# Reading a minibinder's interface with clitocypin

The starting design is a 65-residue minibinder, an opening loop followed by two helices. It sits against a loop-rich face of its target, a clitocypin cysteine proteinase inhibitor from Laccaria. All structures and binding outcomes here are computed, not measured.

Target sequence: MSFESGYWSLKAGPVIGVGGMYATENGLGNIVSIAAQVPSTAERQVWKISVVEPKEENIFTIVLHNDGGTPGEESWSLRDKFPVPHGPISTSEEISQWRITRADNGLPSSHPIISIQPITPATGGAWFVGTEGDRLVIIPFPIDVEQPPVWQATPHHN

Starting binder: SDYFRGGITEEEYEEYVKAVMAEARLRMKIKRRGGKATPEEEKELKEMEERIKELEDFLIEKQNQ

On the binder's first helix, Val20 and Met21 meet target Trp127 and Pro140, while Ala24, Arg25 and Met28 gather around target Pro142. Binder Tyr13 and Tyr16 join Leu59, Ile60 and Gln63 of the second helix around target Phe82. In the opening loop, Tyr3 and Phe4 rest against target Pro121.

Each variant is compared with the reference, the best design so far.

## Met21 to Val

What happens when this first-helix methionine becomes short and branched?

Result: The substitution is predicted to be harmful. Met21 reaches target Gly125, Ala126, Trp127 and the stretch from Pro140 to Pro142, whereas the valine variant cannot be placed reliably. Valine is also nonpolar but probably lacks the reach, so Met21 stays.

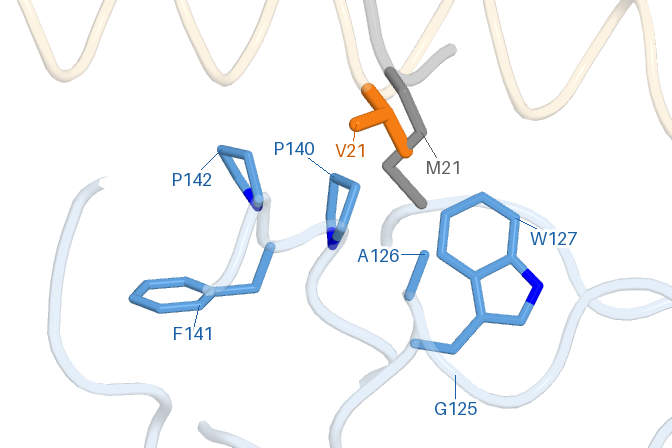
Met21 to Val near target Gly125, Trp127 and Pro140, with the old side chain gray, the new one orange and target residues blue. Only one of the repeated predictions is pictured each time, with dashes for its possible hydrogen bonds; some don't hold up in repeat predictions, and the text doesn't count them.

## Glu56 to Ile

How does the second helix fare with a hydrocarbon side chain in place of an acid?

Result: This variant greatly outperforms the reference in silico and replaces it. Glu56 lies against target Val84, while isoleucine only grazes target Phe82, Val84 and Pro85. Binder Tyr16 gains a hydrogen bond to the backbone of target Pro83, and binder Tyr13 leaves Phe82. With so little direct contact, the benefit may come from removing a charge beside a nonpolar patch.

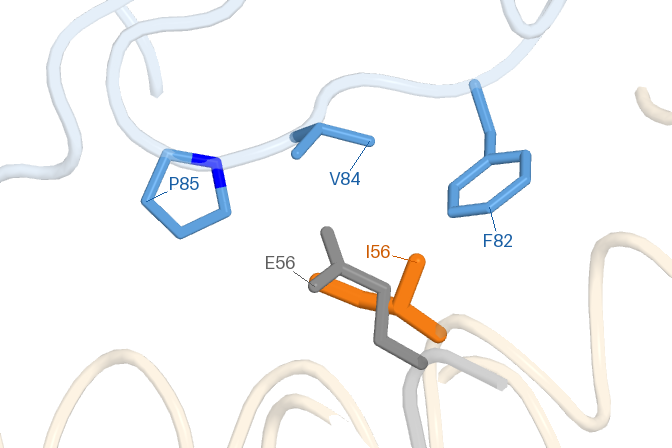
Glu56 to Ile beside target Phe82, Val84 and Pro85.

## Asp2 to Tyr

Does an aromatic ring near the start of the chain matter?

Result: It is predicted to be harmless, with no real gain, and the reference stands. Aspartate has no stable partner, while tyrosine meets target Thr120. Binder Met21 meanwhile loses target Trp127, which may offset the new contact.

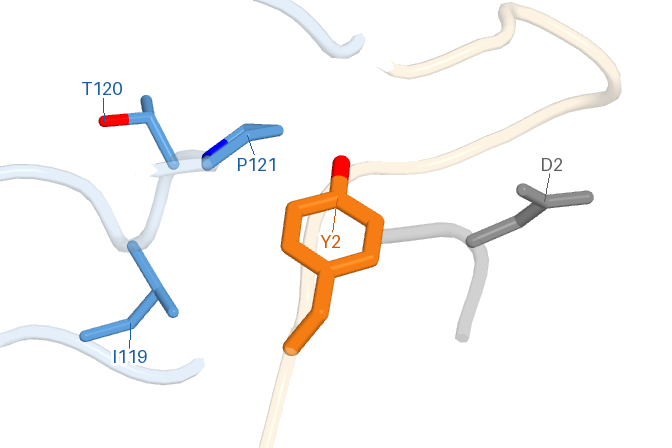
Asp2 to Tyr near target Ile119, Thr120 and Pro121, with the old binder laid onto the new pose.

## Lys31 to Gly

What follows from removing a side chain late in the first helix?

Result: The variant underperforms severely in silico and is dropped. Lys31 has no lasting target contact, yet with glycine no dependable binding arrangement emerges. Contacts do not explain this, but glycine's flexibility may weaken the helix that presents much of the interface.

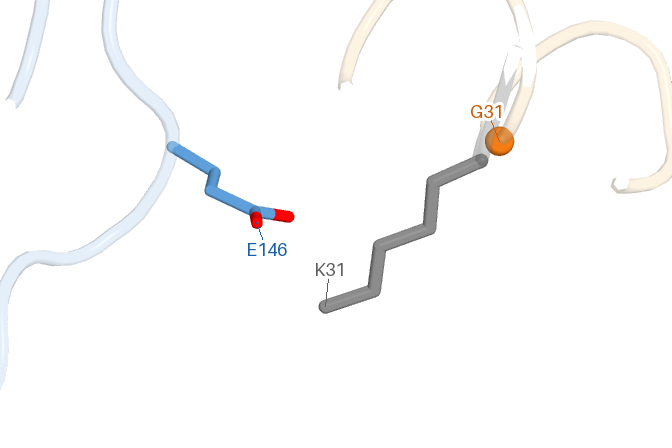
Lys31 to Gly near target Glu146, with the variant laid onto the earlier design's pose.

## Glu47 to Lys

What does reversing a charge on the second helix do?

Result: The prediction is essentially unchanged, and Glu47 stays. Neither side chain engages the target consistently, and both suit a helix, which probably explains the tolerance.

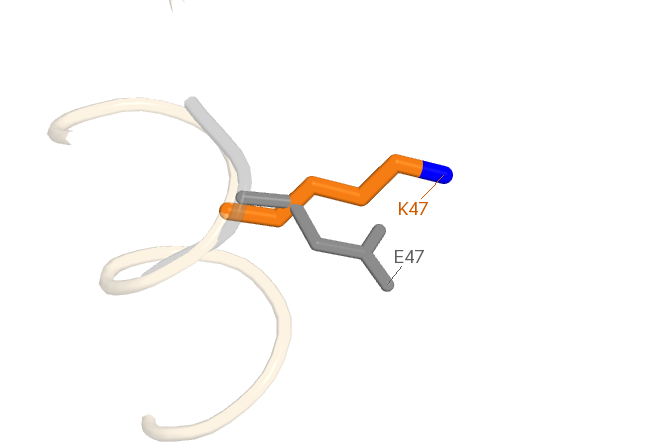
Glu47 to Lys, with no target residue close enough to be drawn.

## Ile60 to Val

Does trimming one carbon from this side chain register?

Result: The trim is predicted to be harmless, though it is not adopted here. Valine touches target Phe82 as isoleucine does, so the smaller group seems sufficient. Elsewhere, binder Tyr3 stops resting against target Ile119.

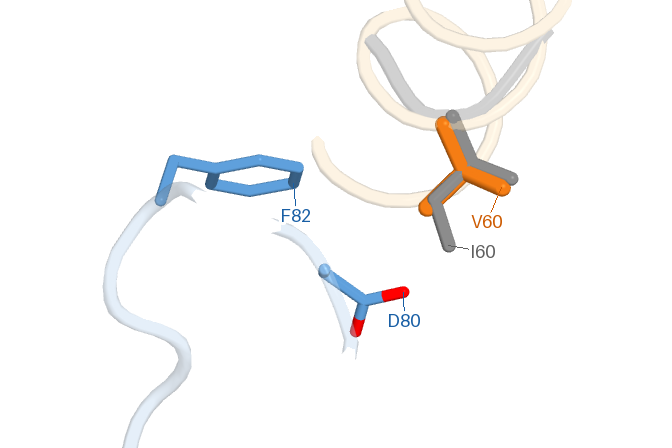
Ile60 to Val beside target Asp80 and Phe82.

## Asp2 to Tyr, Glu14 to Gln, Val17 to Ala and Ile60 to Val

What if two familiar substitutions arrive with two more on the first helix?

Result: Together they outperform the reference in silico, and all four are carried forward. Glu14 leans on target Thr123, whereas Gln14 hydrogen-bonds to it and to the backbone of target Ala122. Val17 only brushes target Thr123 and Trp127, while Ala17 settles against Thr123. Tyr2 skims target Ile119, and Val60 keeps target Phe82. Binder Ile8 also gains Phe82, and binder Gln63 hydrogen-bonds to target Asp80.

An amide donor and a smaller neighbor may fit the Thr123 loop better, but no variant isolates either substitution.

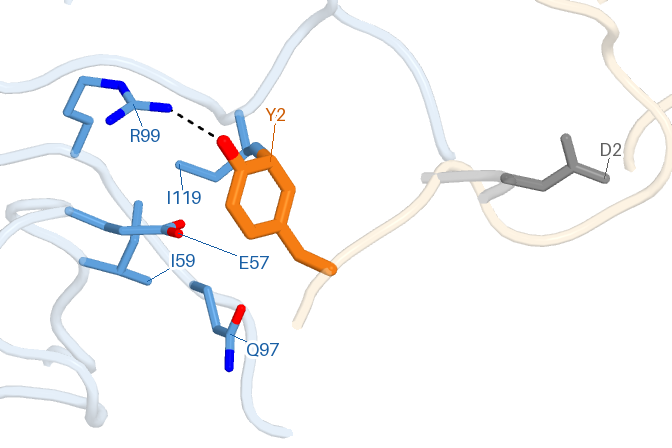
Asp2 to Tyr near target Glu57, Ile59, Gln97, Arg99 and Ile119, with the old binder laid onto the new pose.

## Met21 to Gln

How does a polar side chain of similar length compare with methionine?

Result: It is predicted to be very harmful, so Met21 remains. Glutamine hydrogen-bonds to the backbones of target Gly125 and Ile143 and touches Pro142, but gives up methionine's contacts with Ala126, Trp127 and Pro140. Binder Gln14, Ala17 and Met28 also lose contacts. The new bonds apparently cannot repay the lost nonpolar fit.

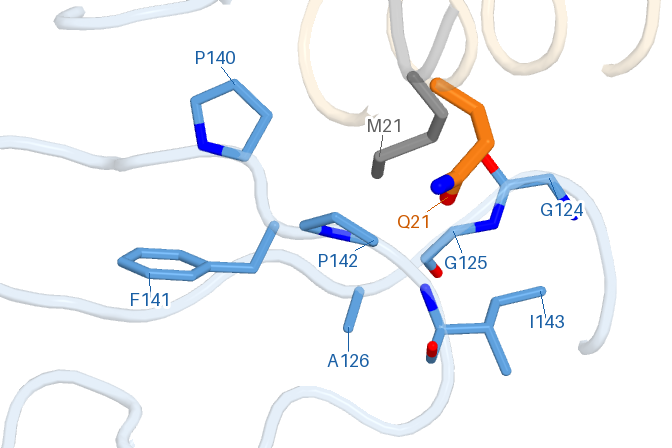
Met21 to Gln among target Gly125, Ala126, Pro140, Pro142 and Ile143.

## Tyr16 to Arg

What happens when a flexible, positive side chain replaces this ring?

Result: In silico the variant underperforms by a wide margin and is set aside. Tyr16 lies against target Phe82 and Trp127 and hydrogen-bonds to the Pro83 backbone. With arginine, the binder's placement becomes uncertain. Arginine can donate hydrogen bonds, but probably cannot reproduce the ring's fit against these aromatic neighbors.

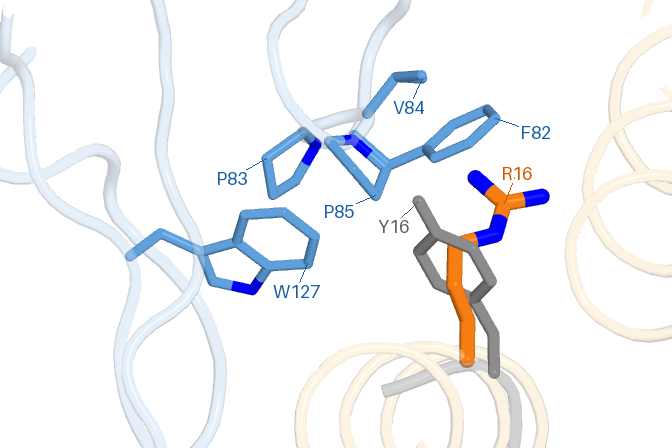
Tyr16 to Arg near target Phe82, Pro83 and Trp127, with the variant laid onto the earlier design's pose.

## Arg25 to Phe

And what about exchanging an arginine for a ring?

Result: This exchange is predicted to be harmless but no improvement, leaving the reference in place. Both residues contact target Pro142, suggesting that charge is dispensable here. Binder Tyr3 gains target Leu78, Lys81 and Pro118, while binder Gln63 loses its contact with target Asp80 and its hydrogen bond to Lys81.

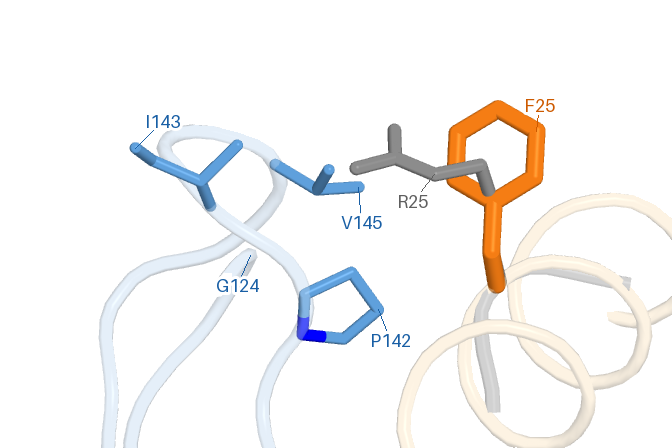
Arg25 to Phe near target Gly124, Pro142, Ile143 and Val145.

## Met21 to Ala

What does a lone methyl group do at position 21?

Result: The substitution is predicted to be strongly harmful and is not kept. Methionine spans target Gly125, Ala126, Trp127 and Pro140, while the alanine variant has no trustworthy placement. Since alanine favors helices, unfilled space is a likelier cause than a disturbed fold.

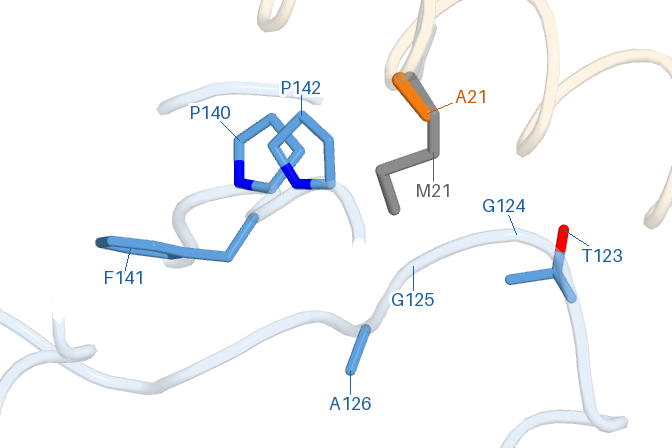
Met21 to Ala near target Gly125, Ala126 and Pro140, with the variant laid onto the earlier design's pose.

## Ala24 to Leu

How does the interface respond to more bulk one helical turn along?

Result: The variant greatly underperforms in silico, and Ala24 stays. Leucine touches target Pro140 and Pro142, just as alanine does. Binder Gln63 loses its bonds to target Asp80 and Lys81, but that also happens harmlessly with Arg25 to Phe. The contacts therefore leave this large drop unexplained.

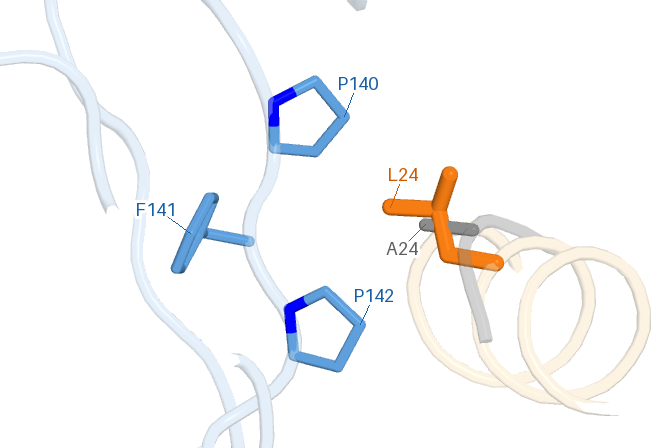
Ala24 to Leu beside target Pro140, Phe141 and Pro142.

## Phe4 to Tyr, Arg5 to Lys, Tyr13 to Phe and Ala24 to Trp

What comes of combining three conservative substitutions with a large new ring?

Result: The set is predicted to be harmful, and none is retained. Tyr4 keeps target Pro121 but trades Phe82 for a backbone hydrogen bond with Lys81. Lys5 loses arginine's contact with target Lys81 and its salt bridge to Glu94. Phe13 touches target Pro83, Thr120, Pro121 and Trp127, but lacks the hydroxyl that bonds to Trp127. Trp24 adds target His86 and a hydrogen bond to the Pro140 backbone.

Binder Tyr3 gains contacts while Gln63 loses some. The lost polar interactions may matter, but no single substitution can be blamed.

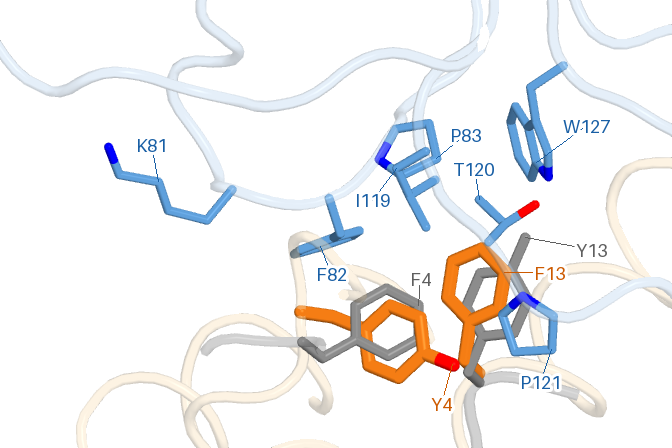
Tyr13 to Phe and Phe4 to Tyr near target Lys81, Phe82, Pro121 and Trp127.

## Met21 to Phe

How does a rigid aromatic side chain fare in methionine's place?

Result: Phenylalanine is predicted to be helpful, and this variant becomes the reference. It preserves the contacts with target Gly125, Ala126, Trp127 and Pro140 and adds Thr123, Gly124 and Phe141. Glycines leave their backbone accessible, so a broad, flat ring plausibly covers this surface better. Binder Tyr3 also gains contacts, while Gln14, Met28 and Gln63 give some up.

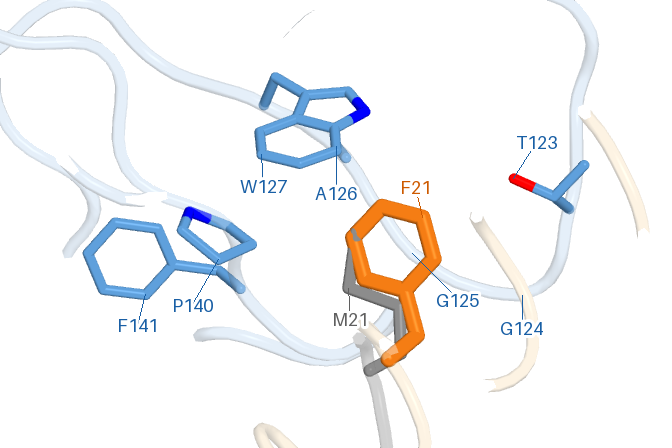
Met21 to Phe against target Thr123 through Trp127, Pro140 and Phe141.

## Phe4 to Ile

What changes when a branched side chain replaces this ring in the opening loop?

Result: The variant comes out about level in silico, so Phe4 stays. Phenylalanine touches target Pro121 and shares a backbone hydrogen bond with Lys81, whereas isoleucine meets Phe82 instead. Binder Tyr3 loses target Pro118, and binder Ala24 loses target Phe141. The loop seems able to use alternative nonpolar partners.

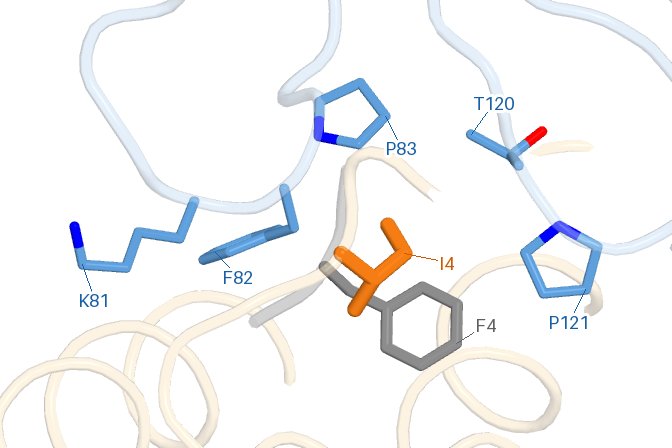
Phe4 to Ile near target Lys81, Phe82 and Pro121.

## Tyr2 to Glu

What happens when position 2 becomes acidic again?

Result: The substitution is predicted to be harmless, without displacing the reference. Tyrosine lies along target Ile119, Thr120 and Pro121, while glutamate finds no regular partner. Binder Tyr3 also loses target Leu78, Ser96 and Pro118. As with Asp2 to Tyr alone, contacts at this tip appear to contribute little.

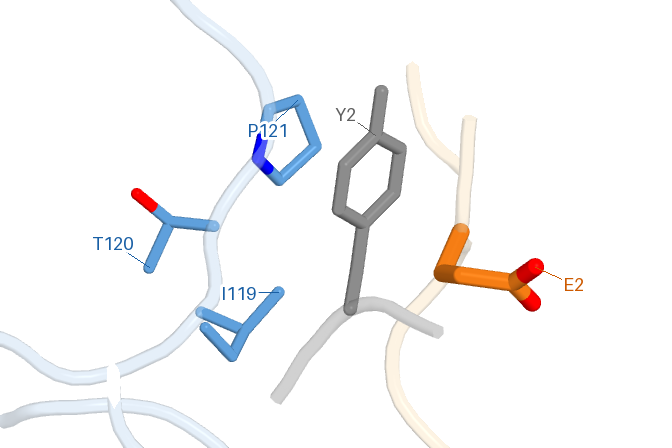
Tyr2 to Glu near target Ile119, Thr120 and Pro121.

## What this target wants from a binder

The best design overall carries Asp2 to Tyr, Glu14 to Gln, Val17 to Ala, Met21 to Phe, Glu56 to Ile and Ile60 to Val. It far outperforms the start in silico, and its interface is predicted with confidence.

Final binder: SYYFRGGITEEEYQEYAKAVFAEARLRMKIKRRGGKATPEEEKELKEMEERIKELIDFLVEKQNQ

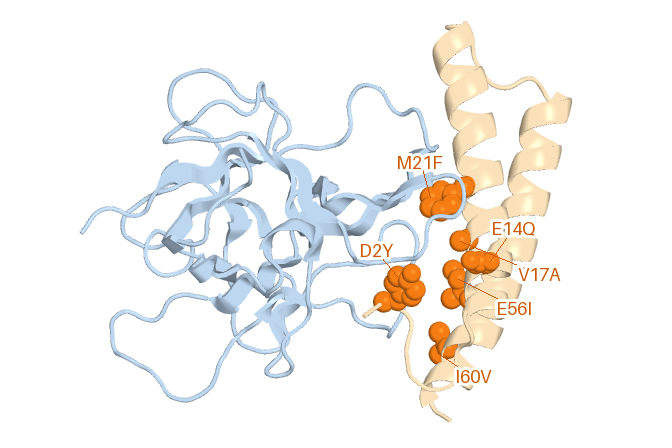
The final complex, with the target pale blue, the binder pale orange and side chains that differ from the start as orange spheres.

The predictions favor an interface built around binder positions 16 and 21. Position 16 suits tyrosine, which meets target Phe82 and Trp127 and bonds to the Pro83 backbone. Position 21 suits a large nonpolar side chain, with phenylalanine the best tried, covering target Thr123 through Trp127 and Pro140. Around target Phe82, the favored design has nonpolar residues at binder positions 56, 59 and 60, with isoleucine much preferred to glutamate at 56. Binder Gln14 and Ala17, beside target Thr123, are supported only as part of a combination.

The predictions argue against small or polar residues at binder position 21, arginine at 16, leucine at 24 and glycine at 31, even though Lys31 has no stable target partner. Positions 2, 4, 25, 47 and 60 tolerate the single substitutions tried, so an added or lost contact does not by itself signal a change in predicted binding.